# Substitutions in a minibinder against a Bacteroidota cyclic nucleotide-binding protein

A tyrosine near the start of the target, a cyclic nucleotide-binding protein from Bacteroidota, marked the place where the binder's first and third helices both presented a phenylalanine. The surrounding site was largely helical and mixed nonpolar side chains with polar and charged ones.

Target sequence: MIAQVIAYFNSICSMPAELVADLERLVEIKELKKDDFLLKAGKISNHASWILKGLVRSFYLKDTEEITTKFLWEGATVTSVYSFYSRKPGNENIVALEDTTLAMLRFDDLQYLYKNHPVFNYIGRVITEQYLYMLEIEVYNLRKQKAEDRYQFIVKHLPDLLQRVPLKYLATYLGMNLETLSRIRAKR

Starting minibinder, 65 residues: SLKPFAKNYTFYVDVFLEIYMPKDDDDDVKELKRLIKEFKKSKNEEEQEKIFKEIIQVFQKILKR

Backbone model:
């Protein structure tokens, strides 16, 4: 399991043996059952994580309403940006929608790796940039005038996600009520 | 298996190009689009890993401009 994320990092830039050894020592594997929380609102996010298998949902509460901000699946980096980097509690919840396996690095271990391994700084930058491109795409989709246009983006680019995500959470992600989404999906 | 990471990375690069560089005819952008098409067609994991490394290198070259 750890070998998968090490191979991913090595595909970005060849890693010296000393870096590989540190990663093998520092990377932790975490198993979540469906509906387990990786992070609850009010807690500090202490890990950068990579999904080896499974699917997670990020959301926050506005009053009593859940607002889904992201779905993340195999190959994705998972972190709560504000909380992880500021070391302060945030408002984000991260929950498994399926049984999920994560490779994880603690914040302090990540800082150690950056300080002691110049190559890992490049690897970290590439991964961070990729996370930014994911967020850019999310912002682009939020600017669409209609929730149906946001739905059609998923139909076009992520059809497998439609099969994996319960419709109620997809509705909160799209910003439409469940009845409207049910009608749109039924036309197909 | 490296495949989930390669697919995830390549997916977001592909969508990013579609949104922000749909008609860019720069040689590196054209090469990146070609590599993404080859990645999607490939069924051999060793070939996919090789193409994935090329995708990273070309995209990083574009970003350094």
């Amino acid at each position: 399991m750890i070998a998968q994320v090490i191979a991913y990092f090595n595909s970005i830039c060849s890693m010296p043996a000393e870096l590989v050894a540190d990663l093998e020592r520092l990377v932790e594997i975490k198993e979540l059952k469906k509906d387990d929380f990786l992070l609850k609102a009010g807690k500090i996010s202490n890990h950068a994580s990579w999904i080896l298998k499974g699917l997670v949902r990020s959301f926050y509460l506005k009053d009593t309403e859940e607002i889904t901000t992201k779905f993340l699946w195999e190959g994705a980096t998972v972190t709560s940006v504000y909380s992880f980097y500021s070391r302060k509690p945030g408002n984000e919840n991260i929950v498994a929608l399926e049984d999920t396996t994560l490779a994880m690095l603690r914040f302090d271990d990540l800082q150690y790796l950056y300080k002691n391994h110049p190559v890992f700084n490049y690897i970290g930058r590439v991964i961070t940039e990729q996370y930014l491109y994911m967020l850019e795409i999310e912002v682009y989709n939020l600017r669409k005038q209609k929730a149906e246009d946001r739905y059609q983006f998923i139909v076009k680019h992520l059809p497998d996600l439609l099969q994996r995500v319960p419709l109620k959470y997809l509705a909160t992600y799209l910003g439409m009520n469940l009845e409207t989404l049910s009608r749109i999906r039924a036309k197909r | 298996s490296l495949k989930p990471f390669a697919k995830n990375y390549t997916f977001y690069v592909d969508v990013f190009l579609e949104i922000y560089m749909p008609k860019d005819d720069d040689d590196d952008v054209k090469e990146l689009k070609r590599l993404i098409k080859e990645f999607k067609k490939s069924k051999n994991e060793e070939e996919q890993e090789k193409i994935f490394k090329e995708i990273i290198q070309v995209f990083q070259k574009i970003l350094k401009r």

All structures and binding changes described here were computed predictions, not measurements. Each variant was made from the best design so far and compared with it.

## Leu2Ile, Phe11Met and Tyr20Phe

Tighter binding was computed for Leu2Ile, Phe11Met and Tyr20Phe together. In the binder's opening loop, Ile2 kept the leucine's contact with target Ala7 and also reached target Tyr8. On helix 1, Met11 stayed against target Leu158 but exchanged target His157 for Trp73. Phe20 gave up the tyrosine's hydrogen bond to target Glu136 and lay against that residue and target Tyr140. Better nonpolar fit may explain the gain, although no single substitution could be credited. All three were carried forward.

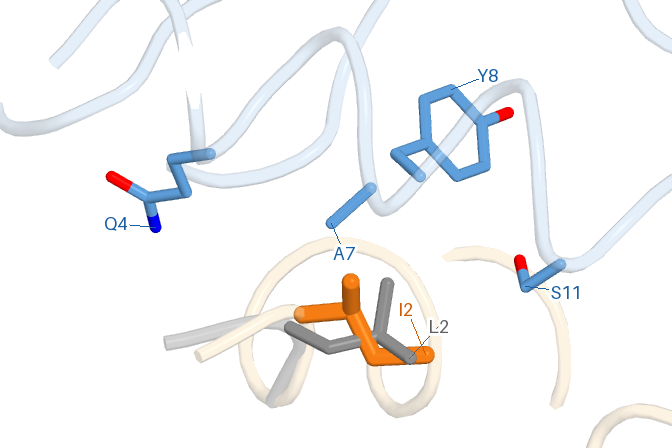
Leu2Ile beside target Gln4, Ala7, Tyr8 and Ser11, with the old side chain gray, the new one orange and the target's residues blue. Throughout, dashed lines are the polar contacts of just the one model drawn; the discussion ignores those that don't recur across predictions.

## Val13Thr and Phe59Gln

The Val13Thr and Phe59Gln changes were predicted to help binding. Val13 on helix 1 had made no lasting contact, and Phe59 on helix 3 had rested on target Tyr133. Both replacements hydrogen-bonded to target Gln130, as did the backbone of binder Tyr9. A glutamine amide both donates and accepts hydrogen bonds, so supplying it with polar partners plausibly accounted for the improvement. Both substitutions were kept.

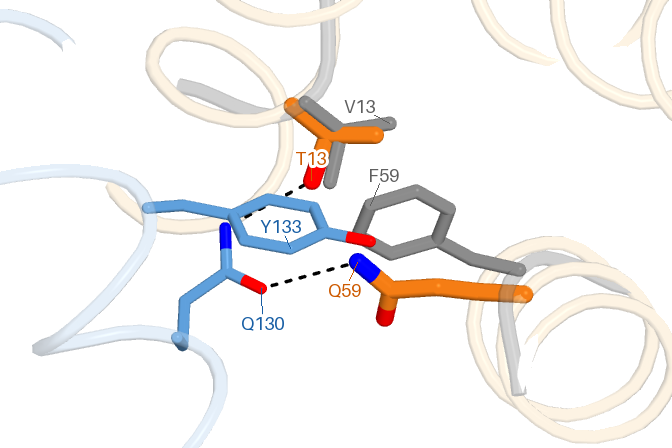
Phe59Gln and Val13Thr with target Gln130 and Tyr133.

## Asn8Ala, Phe16Tyr and Lys53Ser

Asn8Ala, Phe16Tyr and Lys53Ser appeared to leave predicted affinity lower. On helix 1, Ala8 could not keep the asparagine's hydrogen bond to the backbone of target Glu74, while Tyr16 added a hydrogen bond to target Glu136 and contact with target Ile137. On helix 3, the short Ser53 scarcely reached target Ser11, where the lysine had rested. The losses may have outweighed the new bond, and the variant was set aside.

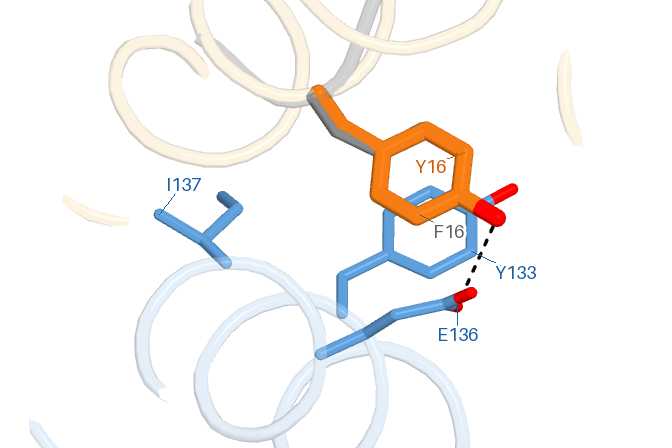
Phe16Tyr with target Tyr133, Glu136 and Ile137.

## Val15Ala, Ile56Asp and Gln57Glu

With Val15Ala, Ile56Asp and Gln57Glu, predicted binding went down sharply. Ala15 retained the valine's contacts with target Ile137 and His157, and binder position 57 had no stable partner before or after. On helix 3, Ile56 had sat against target Ile12, whereas Asp56 only grazed target Ile12 and Val126. A carboxylate is costly to strip of water beside such nonpolar groups, making it the likeliest cause, though it was not tested alone. None was kept.

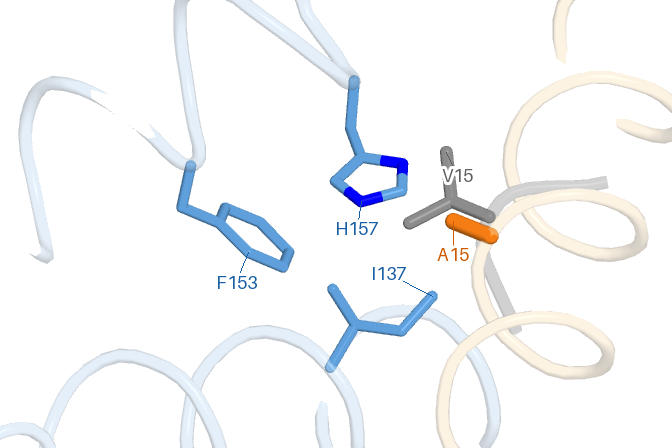
Val15Ala with target Ile137, Phe153 and His157.

## Phe20Tyr and Phe52Tyr

Essentially unaltered binding was computed for Phe20Tyr with Phe52Tyr. Tyr20 remained against target Tyr140 and hydrogen-bonded to the backbone of target Glu136. On helix 3, Tyr52 gained a hydrogen bond to target Ser11 but lost the phenylalanine's contact with target Tyr8. The added hydroxyls seemed to trade packing for polar bonds without net benefit, and both phenylalanines stayed.

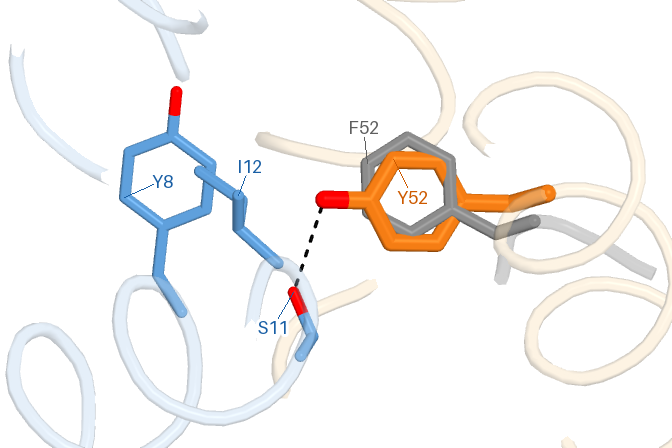
Phe52Tyr with target Tyr8, Ser11 and Ile12.

## Pro4Lys and Phe16Lys

The Pro4Lys and Phe16Lys changes, both on helix 1, were predicted to hurt binding greatly. Lys4 touched target Glu74 as the proline had. Lys16 still met target Tyr133 and formed a salt bridge with target Glu136, but binder Ser1, Phe5 and Asn8 each lost a contact. The bridge may have been a poor substitute for a broad aromatic face, or removing proline may have unsettled the start of the helix. Neither was retained.

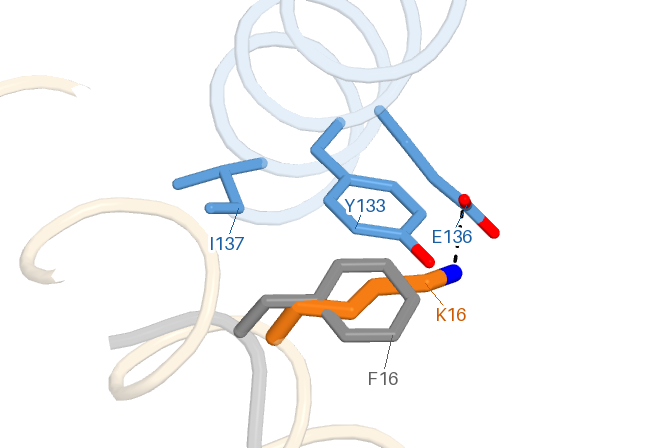
Phe16Lys with target Tyr133, Glu136 and Ile137.

## Gln59Val and Gln60Met

Gln59Val and Gln60Met seemed to leave modelled affinity lower. Val59 lost the hydrogen bond to target Gln130 and only brushed target Tyr133. Its helix 3 neighbor Met60 lay across target Tyr122, Arg125 and Val126 but lacked the glutamine's hydrogen bonds to target Arg125 and Glu129. This polar stretch apparently favored hydrogen bonding over added hydrophobic surface, and the glutamines remained.

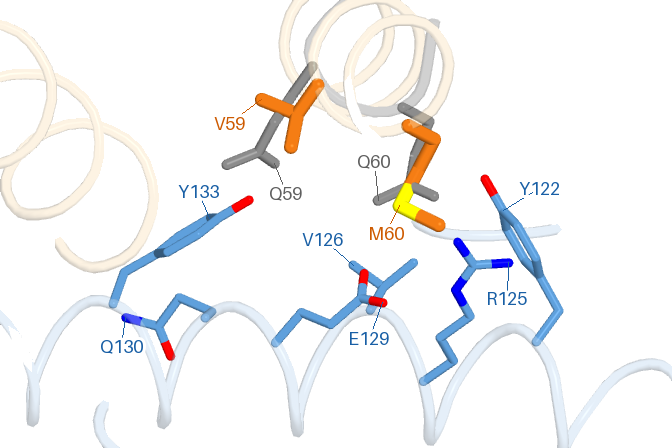
Gln60Met and Gln59Val with target Tyr122, Arg125, Val126, Glu129, Gln130 and Tyr133.

## Ile2Val and Tyr9Leu

With Ile2Val and Tyr9Leu, predicted binding went down. The shorter Val2 kept target Ala7 but no longer reached target Tyr8. On helix 1, Leu9 still touched target Gln130 but lost the backbone hydrogen bond to it and the tyrosine's contact with target Val126. Binder Thr13 also lost its bond to that glutamine. Either reduction in size could have loosened the fit, and neither was adopted.

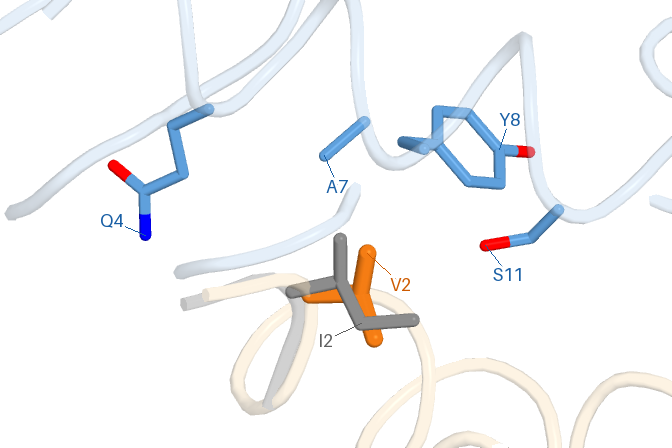
Ile2Val with target Gln4, Ala7, Tyr8 and Ser11.

## Ile2Val, Tyr9Leu and Gln60Glu

Weaker binding was computed for Ile2Val, Tyr9Leu and Gln60Glu. Val2 again fell short of target Tyr8, although Leu9 now touched it. Binder positions 9, 13 and 59 all lost their hydrogen bonds to target Gln130. Glu60 formed a salt bridge with target Arg125 but placed a negative charge near target Glu129, where neutral glutamine had bonded to both. Because the first two substitutions had already lowered predicted binding, the glutamate's own effect was unclear. The variant was dropped.

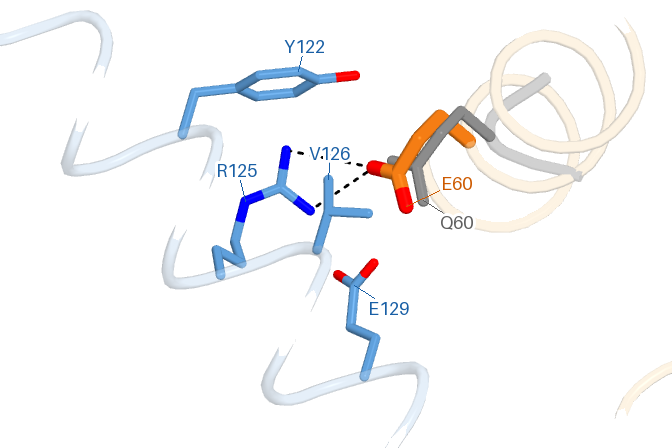
Gln60Glu with target Tyr122, Arg125, Val126 and Glu129.

## Val15Leu and Phe52Leu

The Val15Leu and Phe52Leu changes were predicted to be about neutral for binding. Leu15 met target Ile137 and His157, as valine had. Leu52 lost the ring's contact with target Tyr8 and only skimmed target Ser11, while binder Tyr9 gained a hydrogen bond to target Gln130. An aromatic ring at binder position 52 thus seemed dispensable in this combination. The best design so far was unchanged.

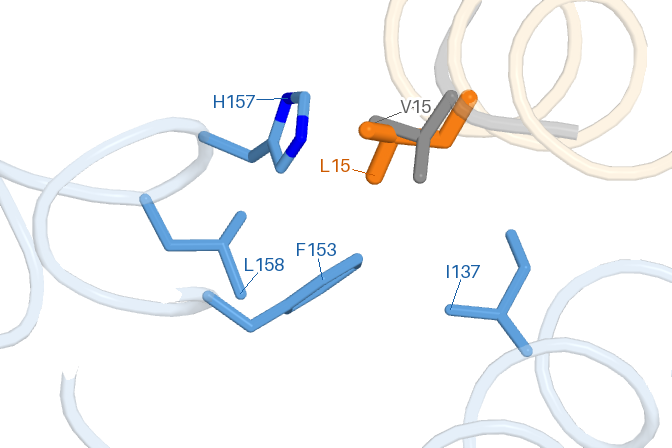
Val15Leu with target Ile137, Phe153, His157 and Leu158.

## Glu18Gln and Phe52Tyr

Glu18Gln and Phe52Tyr appeared to leave predicted affinity about where it was. On helix 1, the uncharged Gln18 stayed against target His157 but lost the salt bridge to target Lys156. Tyr52 again traded contact with target Tyr8 for a hydrogen bond to target Ser11. The bridge probably contributed little, as is common when water competes for charged groups. Neither substitution was carried forward.

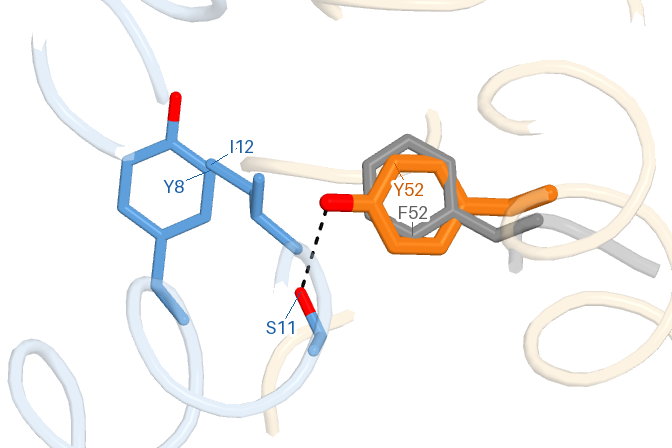
Phe52Tyr beside target Tyr8, Ser11 and Ile12.

## Ile2Trp and Phe52Tyr

With Ile2Trp and Phe52Tyr, predicted binding fell steeply. Trp2 touched target Ala7 but not Tyr8, binder Ser1 lost its backbone hydrogen bond to target Gln4, and binder Phe5 came away from target Gln4 and Val5. Tyr52 behaved as it had in two neutral variants, which pointed to the bulky indole displacing the binder's N-terminal end. The pair was discarded.

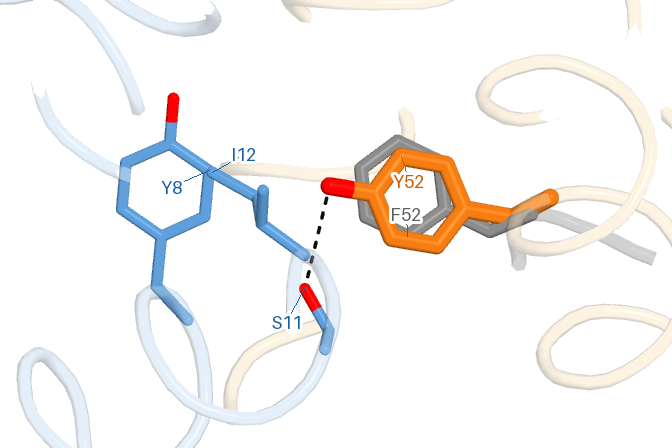
Phe52Tyr near target Tyr8, Ser11 and Ile12.

## Tyr9Asn, Glu18His and Ile19Tyr

Much weaker binding was computed for Tyr9Asn, Glu18His and Ile19Tyr, all on helix 1. Asn9 hydrogen-bonded to target Tyr8 but left target Val126, and the bonds from binder positions 9, 13 and 59 to target Gln130 disappeared. His18 lost the salt bridge to target Lys156. Tyr19 kept target Tyr140 and Phe153 but exchanged target Ile137 for a hydrogen bond to target His157. Disruption around target Gln130 plausibly contributed, as with Tyr9Leu, but the effects could not be separated. None was kept.

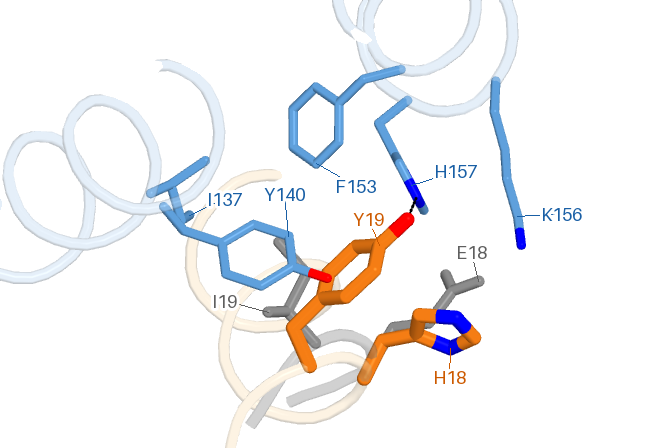
Ile19Tyr and Glu18His with target Ile137, Tyr140, Phe153, Lys156 and His157.

## Phe52Thr and Leu63Ile

The Phe52Thr and Leu63Ile changes were predicted to hurt binding. The small Thr52 made no lasting contact where phenylalanine had covered target Tyr8 and Ser11. Near the end of helix 3, Ile63 settled against target Glu129, whereas leucine had only grazed target Glu129 and Tyr133. Since tyrosine and leucine had been tolerated at binder position 52, threonine may have been too small, though both new residues were also β-branched and less suited to a helix. Neither was adopted.

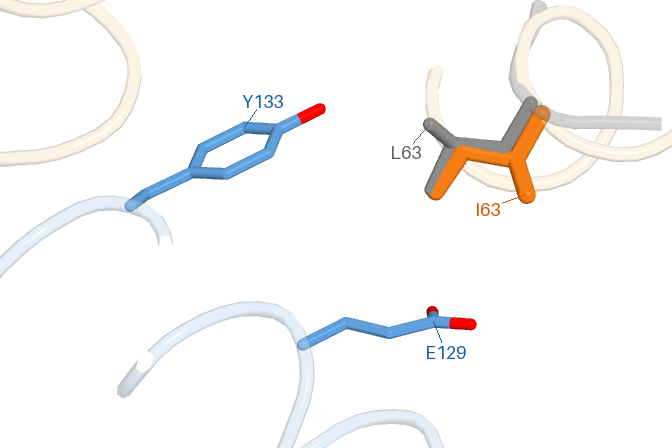
Leu63Ile with target Glu129 and Tyr133.

## Leu63His and Lys64His

Leu63His and Lys64His seemed to leave predicted affinity higher. In place of the leucine's glancing contacts, His63 lay against target Glu129 and Tyr133 and hydrogen-bonded to both. Lys64 had had no stable partner, whereas His64 rested on target Arg125 and hydrogen-bonded to it. Imidazole combines a flat surface with donor and acceptor atoms, which probably suited this polar patch. Both substitutions were kept.

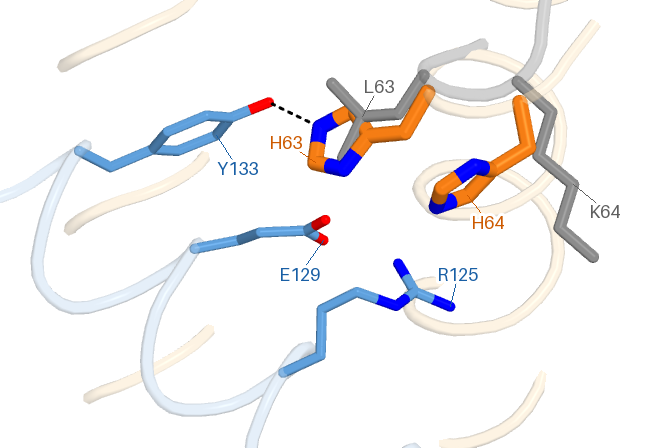
Leu63His and Lys64His with target Arg125, Glu129 and Tyr133.

## The resulting design and the target's preferences

The best design overall carried Leu2Ile, Phe11Met, Val13Thr, Tyr20Phe, Phe59Gln, Leu63His and Lys64His. It was predicted to bind far better than the starting design, and its interface was modelled with confidence.

Final sequence: SIKPFAKNYTMYTDVFLEIFMPKDDDDDVKELKRLIKEFKKSKNEEEQEKIFKEIIQVQQKIHHR

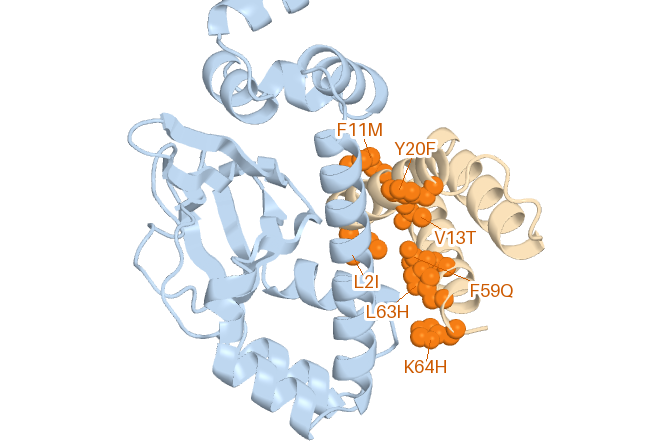
The whole final complex, with the target pale blue, the binder pale orange and the side chains that differ from the start as orange spheres.

The predictions favored a largely nonpolar binder face with a polar patch, although every substitution was judged alongside others. Binder Phe5, never varied, sat among target Tyr8, Trp50 and Leu52, supported by a medium-sized isoleucine at position 2. Met11, Val15, Phe16, Ile19 and Phe20 continued the hydrophobic face along helix 1, and helix 3 contributed Ile56 and a large side chain at position 52. Hydrogen-bonding partners were favored around target Gln130, supplied by binder Thr13, Gln59 and the Tyr9 backbone. The same held for target Arg125, Glu129 and Tyr133, met by binder Gln60, His63 and His64.

The predictions disfavored variants with valine or tryptophan at binder position 2, smaller residues at 9, lysines at 4 and 16, aspartate at 56, threonine at 52, or nonpolar residues at both 59 and 60. A new salt bridge or hydrogen bond generally brought no predicted gain when existing packing or the bonds to target Gln130 were given up for it.